# Mutating a nanobody against a DUF6894 domain

A methionine, with its long, flexible, sulfur-containing side chain, sits in a loop of our target, a DUF6894 domain-containing protein from Hyphomicrobiales. Around it lie hydrophobic residues from a strand and a helix, mixed with acidic side chains and threonines. The binder is a nanobody, numbered sequentially along its chain rather than by an antibody scheme. All structures and binding changes here are computed, and none is measured in a lab.

Target sequence: MPRYFFHVRDGTDMPDDTGTELPDDNAARTEAVVLSGGLLKDLGGDFWTGSDWLMQVVRDDGKEVCELKFSANTAEAVS

Starting nanobody: QVQLQESGGGLVQAGGSLRLSCAASGRTSRSHVMGWFRQAPGKEREFVTAINKIYDETNYADSVKGRFTISRDNAKNTAYLQMNSLKPEDTAVYYCAGGFLHISDDEDGYKYWGQGTQVTVSS

Backbone model:
């Protein structure tokens, strides 16, 4: 099975140097969504203290499979 | 950014039990794996066990399976190592380690480290 790496950035790089074996790219995209949900839940309110939250999913041959970006603006941002 | 603090080490007779704690503070959302390594005098630091709070996974070195149990309290950002049936060869400095996403049996897979706590098992 290919190995997929789930790298995260939120103003600090959190590389996934180990990776996870998954059967295909569809499984990796599904895992990215599930994993990002768990990680963002744990982050909670600290999300607002950092930069945009990004996950880059890379296959062991170097292919970028997907990128997830989680960002938000406050209502006061219109000036 | 993540600080780890071990506690619970000490002197215990062979066959006894001891419970280690590792409290995490700081940006704990960057350390979803918490684990334990140990280093006996004159030996390389070796993997003992780790737990992953995202995948609900654990892993144990063969030398401790059935005797040691890792657990966690996510509300306290604390991992525990219950050590039962202790042997003199378990004598070591025990280090708590924190990693981002995956359990590894290699110390290079862990970014954050505690200062260590001494466990001494007398015969």

In the starting model, the nanobody's CDR1 loop reaches the target's Asp10, Thr12, Met14 and helix. CDR2 lies along that helix, with its Lys53 paired to the target's Asp42, while CDR3 spans the target's Val8, Met14, Asp16, Thr18 and Leu35. Each step mutates the nanobody and is compared with the reference, the best design so far.

## Arginine 27 to methionine, phenylalanine 100 to leucine

What happens to binding if we make these two mutations? It is predicted to weaken.

Arg27 in CDR1 only grazes the target, whereas Phe100 in CDR3 rests on the target's Val8 and Met14. Leucine may cover that hydrophobic patch less well, but the variant has no reliable pose, and the two effects cannot be separated. The starting design remains the reference.

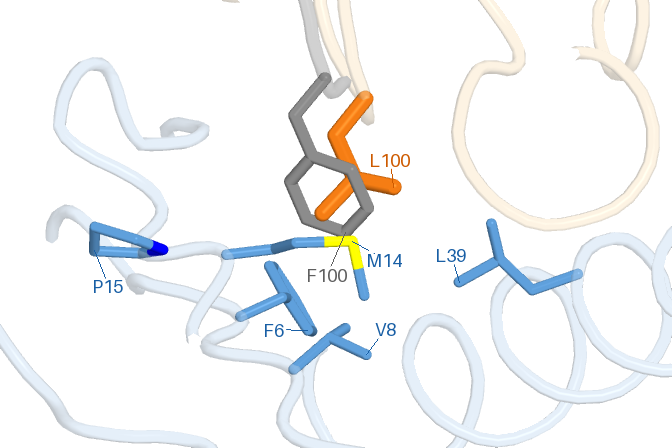
Phenylalanine 100 to leucine near the target's Val8, Met14 and Leu39, with the old side chain gray, the new one orange and target residues blue. These views use one predicted model apiece and draw its polar contacts as dashes; only those that persist from model to model count as bonds in the text.

## Arginine 30 to tyrosine, histidine 102 to tyrosine

With both tyrosines in place, would you call the result a stronger or weaker binder? Stronger, by prediction.

In CDR1, Arg30 forms a salt bridge with the target's Asp10 and touches Thr12 and Met14. Tyr30 instead spreads over Val8, Met14, Leu39 and Leu43, hydrogen-bonding to Asp10 and Trp53.

In CDR3, His102 hydrogen-bonds to the target's Asp16 and touches Thr18. Tyr102 covers Phe6, Asp16 and Thr18 through Thr20, and hydrogen-bonds to Glu31. Broader coverage plausibly helps, though neither mutation can claim the gain alone. Both carry forward.

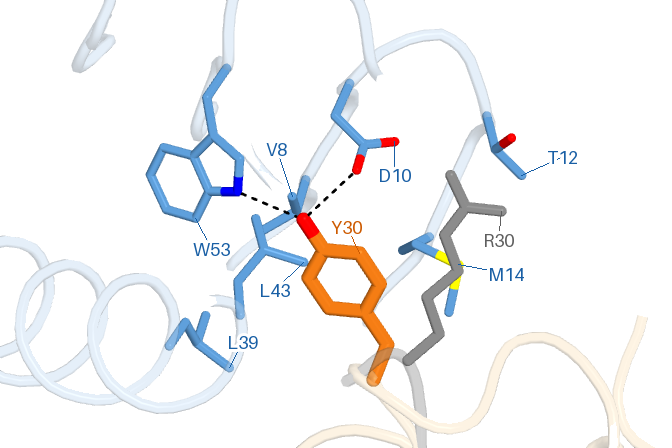
Arginine 30 to tyrosine among the target's Val8, Asp10, Met14, Leu43 and Trp53.

## Tyrosine 102 to isoleucine

Is trading this ring for isoleucine bad news for binding? Yes, modelled binding suffers.

Of the target residues Tyr102 reaches, Ile102 keeps only Thr18. Hydrophobicity alone seems insufficient: a short, branched side chain cannot span the surface from Phe6 to Thr20 as a flat ring does. Tyr102 stays.

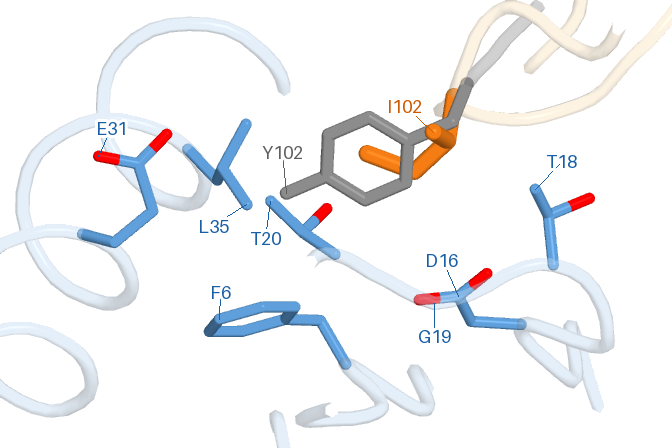
Tyrosine 102 to isoleucine beside the target's Phe6, Thr18, Gly19 and Thr20.

## Tyrosine 30 to valine, glycine 99 to lysine

What does binding do if we go with this pair? It is predicted to improve.

Val30 gives up the tyrosine's hydrogen bonds and wide reach, touching only the target's Met14. In CDR3, Gly99 has no lasting contact, while Lys99 hydrogen-bonds to the target's Thr18. That new bond may help, as may less bulk in CDR1, but this step cannot tell them apart. Both enter the reference.

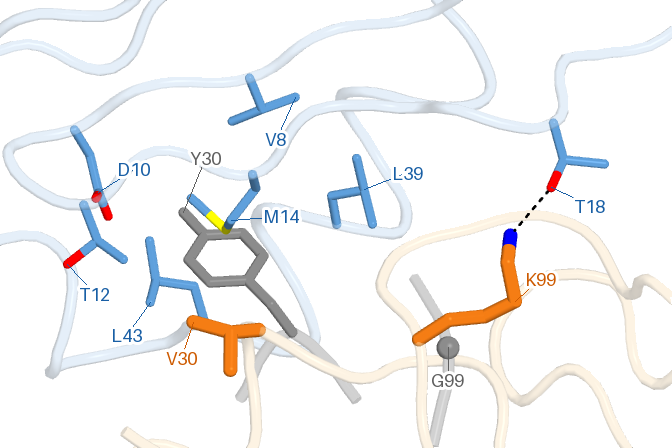
Tyrosine 30 to valine and glycine 99 to lysine, with the target's Asp10, Met14 and Thr18.

## Arginine 27 to asparagine

If asparagine takes this position, is the binder stronger or weaker? Neither; the prediction is comparable to before.

In the current reference, Arg27 forms a salt bridge with the target's Asp10. Neutral, shorter Asn27 merely brushes Thr12. The bridge therefore seems to contribute little, as is common where water competes for both charges. The reference keeps Arg27.

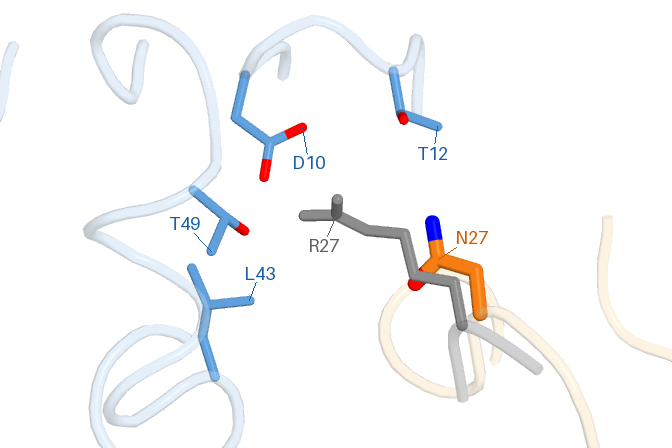
Arginine 27 to asparagine near the target's Asp10 and Thr12.

## Tyrosine 102 to phenylalanine

Honestly, is losing the hydroxyl bad news? No, it is neutral news for predicted binding.

Phe102 covers the same target residues: Phe6, Asp16, Thr18, Gly19 and Thr20. In this reference Tyr102 already lacks its earlier bond to the target's Glu31. Together with the isoleucine result, this suggests that the ring does the work. With nothing gained, Tyr102 remains.

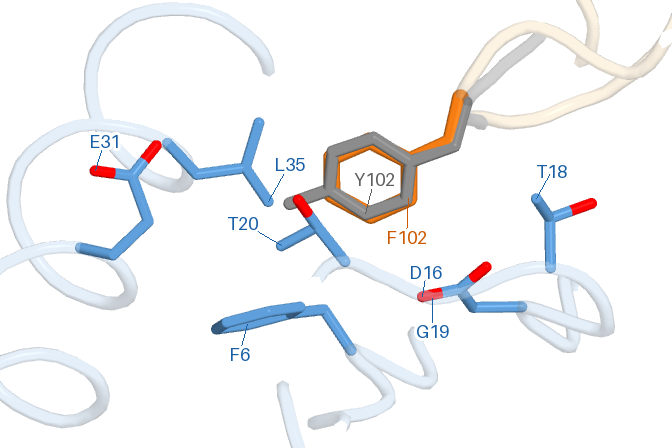
Tyrosine 102 to phenylalanine against the target's Phe6, Asp16 and Thr18 through Thr20.

## Serine 104 to aspartate

What happens to binding with an aspartate here? Nothing really; computed binding is roughly unchanged.

Ser104 in CDR3 hardly reaches the target's Thr18, while Asp104 rests against it and forms a hydrogen bond. A bond at the interface's edge may only repay the cost of shedding water. Ser104 is kept.

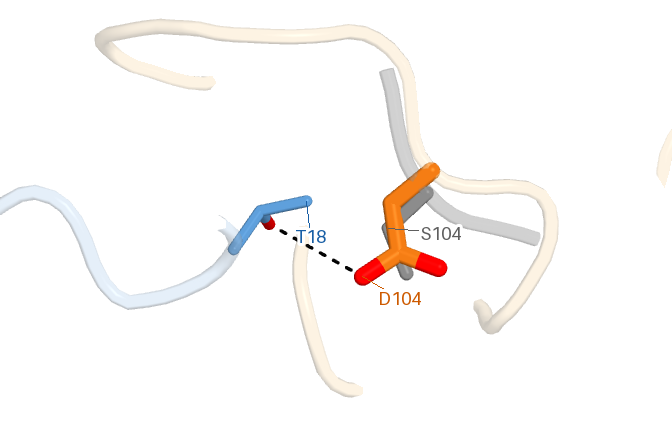
Serine 104 to aspartate next to the target's Thr18.

## Arginine 27 to tyrosine, leucine 101 to lysine

Would you expect a stronger or weaker binder from these two? The prediction is far weaker.

In the reference, Arg27 pairs with the target's Asp10, and Leu101 in CDR3 lies against the target's Asp16 and Leu35. The variant cannot be placed with confidence. Since position 27 tolerates asparagine, suspicion falls on Lys101, which brings a charge toward hydrophobic Leu35, although Tyr27 is not cleared. Neither is kept.

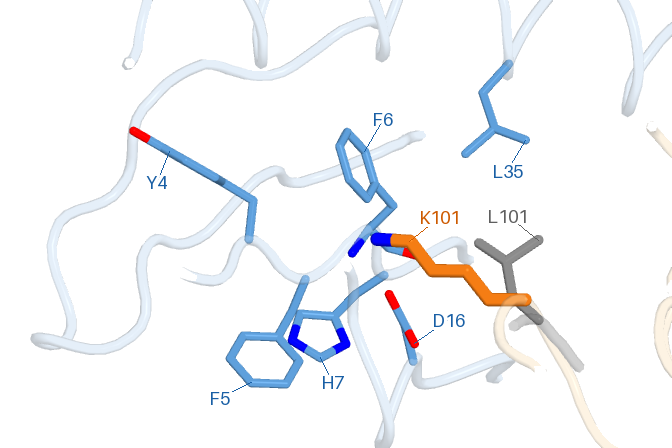
Leucine 101 to lysine, with the variant laid onto the earlier design's pose, near the target's Phe6, Asp16 and Leu35.

## Lysine 99 to arginine, leucine 101 to phenylalanine

Are these two CDR3 mutations bad news? Yes, predicted binding suffers badly.

Each keeps its chemical character, one positive and one hydrophobic, but adds bulk. Arg99 could disturb the lysine's bond to the target's Thr18, or Phe101 could crowd the target's Asp16 and Leu35. Without a trustworthy pose, both explanations remain guesses. The reference stands.

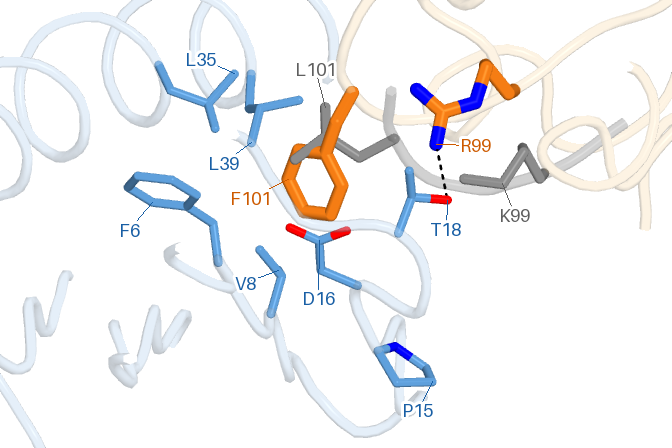
Leucine 101 to phenylalanine and lysine 99 to arginine, near the target's Asp16, Thr18 and Leu35.

## Phenylalanine 100 to methionine, tyrosine 102 to histidine

What happens if we change both of these rings? Binding is predicted to get much weaker.

In the reference, Phe100 sits on the target's Val8, Met14 and Leu39, and Tyr102 covers the surface beside the target's Phe6. Methionine is more flexible and histidine smaller and more polar, so both footholds may loosen. No dependable pose emerges to confirm this, and both mutations are dropped.

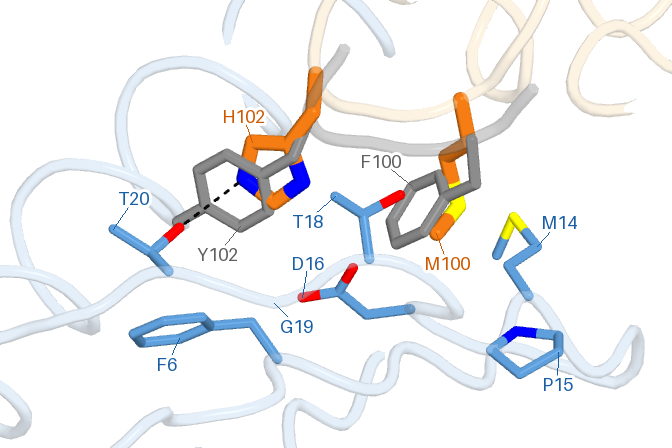
Tyrosine 102 to histidine and phenylalanine 100 to methionine, with the target's Phe6, Met14 and Thr18.

## Serine 29 to aspartate, serine 104 to lysine

If both serines become charged, is the binder stronger or weaker? Weaker, as modelled.

Asp29 in CDR1 keeps the serine's contact with the target's Leu43 but puts a negative charge near the target's Asp10. Lys104, like the serine, only skims the target's Thr18. Repulsion is the likelier cause, though it is not isolated. Both serines stay.

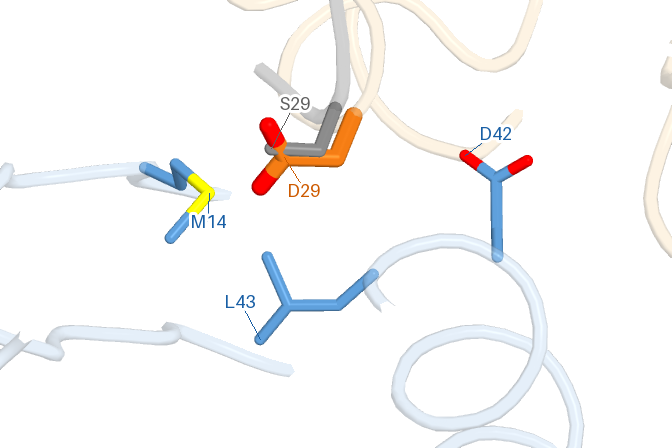
Serine 29 to aspartate near the target's Met14, Asp42 and Leu43.

## Phenylalanine 100 to methionine, tyrosine 102 to phenylalanine

Is this combination bad news for binding? Yes, the computed loss is large.

Phe102 retains the tyrosine's contacts and adds the target's Leu35. Met100 still touches the target's Met14 and Leu39 but loses Val8. Because Phe102 alone is neutral in this same reference, the evidence points to Met100, probably a poor substitute for a broad, rigid ring. Neither carries forward.

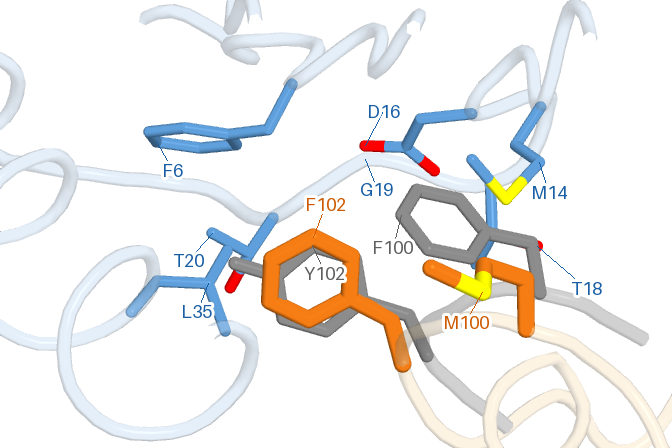
Tyrosine 102 to phenylalanine and phenylalanine 100 to methionine, with the target's Phe6, Met14 and Leu35.

## Histidine 32 to threonine

What happens to binding if we go with threonine in this CDR1 position? It improves in the prediction.

His32 leans on the target's Leu39 and hydrogen-bonds to Asp42, whereas Thr32 scarcely meets either. New contacts appear elsewhere: the nanobody's Ile54 reaches the target's Asp42, its Leu101 reaches Leu39, and its Arg27 reaches Thr12. The smaller side chain may let the surrounding loops settle closer. Thr32 joins the reference.

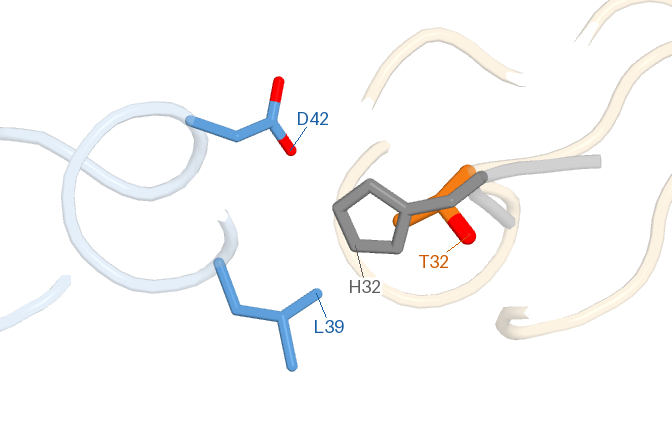
Histidine 32 to threonine beside the target's Leu39 and Asp42.

## Phenylalanine 100 to methionine, aspartate 105 to threonine

Would you call this variant a stronger or weaker binder? Much weaker, by prediction.

Position 105 in CDR3 makes no persistent target contact with either side chain. Met100 again loses the target's Val8, and the nanobody's Tyr102 loses the target's Asp16 while bonding to Glu31. Position 100 is the likelier cause, though Thr105 could affect the loop's shape. The reference is unchanged.

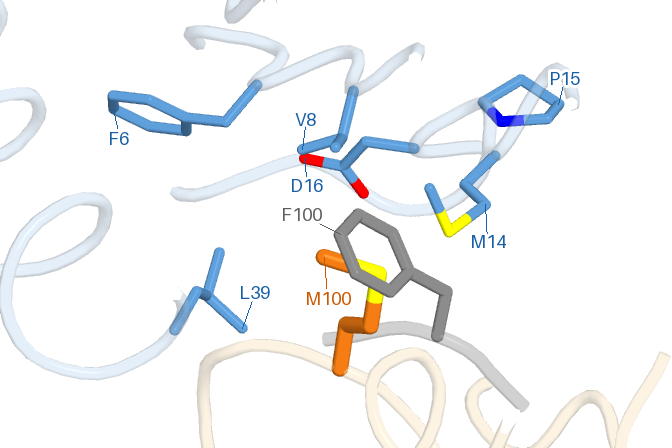
Phenylalanine 100 to methionine among the target's Val8, Met14 and Leu39.

## Valine 30 to tyrosine, phenylalanine 100 to methionine

Is this exchange of rings bad news? Yes, predicted binding falls sharply.

Tyr30 keeps the valine's contact with the target's Met14 and adds a hydrogen bond to Asp10. Met100 holds the target's Val8 this time but loses Leu39. In each model with a usable pose, methionine covers only part of the phenylalanine's patch, and a ring at 30 apparently cannot compensate. Both are set aside.

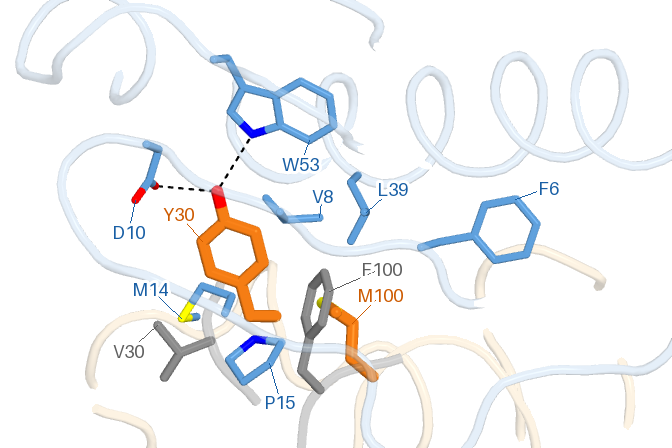
Phenylalanine 100 to methionine and valine 30 to tyrosine, with the target's Val8, Asp10, Met14 and Leu39.

## Valine 30 to tyrosine

What happens with this mutation on its own? Modelled binding gets weaker.

Tyr30 touches the target's Met14, as valine does, and hydrogen-bonds to Thr12, while the nanobody's Arg27 loses its contact with Thr12. The contacts do not readily explain the decline. Val30 stays, and the steeper fall in the previous step can be traced to adding Met100.

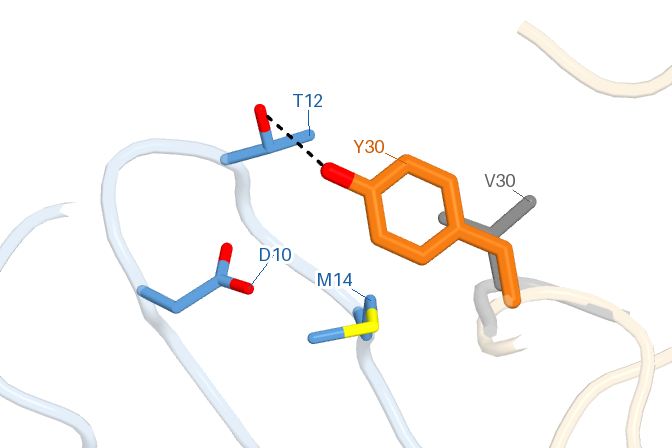
Valine 30 to tyrosine near the target's Asp10, Thr12 and Met14.

## Serine 29 to alanine, valine 30 to tyrosine

With these CDR1 neighbors changed together, is the binder stronger or weaker? It is predicted to be weaker.

Ala29 settles against the target's Asp42 and Leu43, which Ser29 now only grazes. Tyr30 reaches beyond the target's Met14 to Val8, Leu39 and Leu43, bonding to Asp10 and Trp53, while CDR2 loses some helix contacts. Even this extensive coverage brings no rescue, so a longer contact list need not mean a better design. Neither is kept.

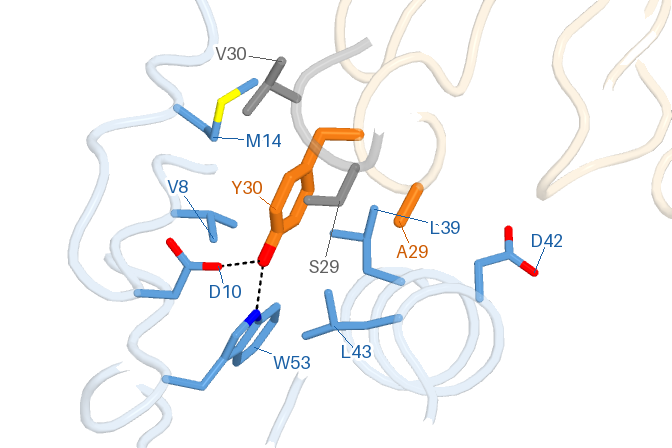
Valine 30 to tyrosine and serine 29 to alanine, with the target's Asp10, Met14, Leu43 and Trp53.

## The overall best design

The best design is the reference established by histidine 32 to threonine. It differs from the start at Val30, Thr32, Lys99 and Tyr102, has a confidently modelled interface, and is predicted to bind far better.

Final nanobody: QVQLQESGGGLVQAGGSLRLSCAASGRTSVSTVMGWFRQAPGKEREFVTAINKIYDETNYADSVKGRFTISRDNAKNTAYLQMNSLKPEDTAVYYCAGKFLYISDDEDGYKYWGQGTQVTVSS

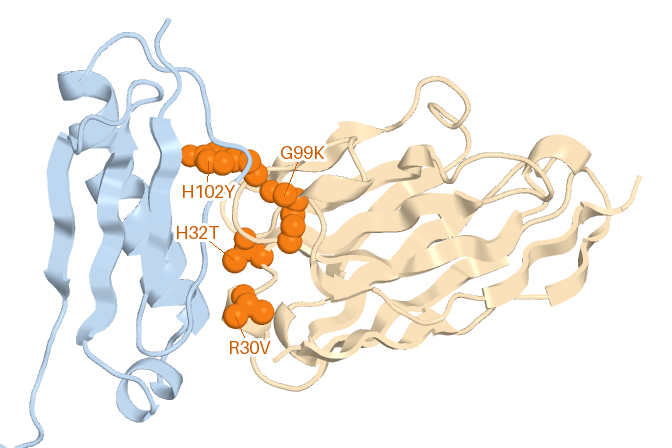
The whole final complex, with the target pale blue, the nanobody pale orange and side chains that differ from the start as orange spheres.

## What this target wants from a binder

The predictions favor an interface carried by CDR3. Phe100 covers the target's Val8, Met14 and Leu39, and Leu101 fits against the target's Asp16, Leu35 and Leu39. Every variant replacing either fares worse, although always alongside another mutation. Position 102 favors tyrosine or phenylalanine, spanning the target's Phe6 and Thr18 through Thr20. Lys99 adds a hydrogen bond to the target's Thr18, but its own contribution is never isolated.

In CDR1, the predictions favor compact side chains: valine over tyrosine at 30, and threonine over histidine at 32. CDR2's Lys53, Ile54 and Tyr55 line the target's helix from Glu31 to Asp42, but remain untested. Asparagine at 27 and aspartate at 104 make little difference.

The computed results argue against methionine at 100 and isoleucine at 102 and, less firmly, against leucine at 100, charge or extra bulk at 101, and an acidic residue at 29 near the target's Asp10. Overall, they favor well-fitted hydrophobic side chains over additional hydrogen bonds at the edges.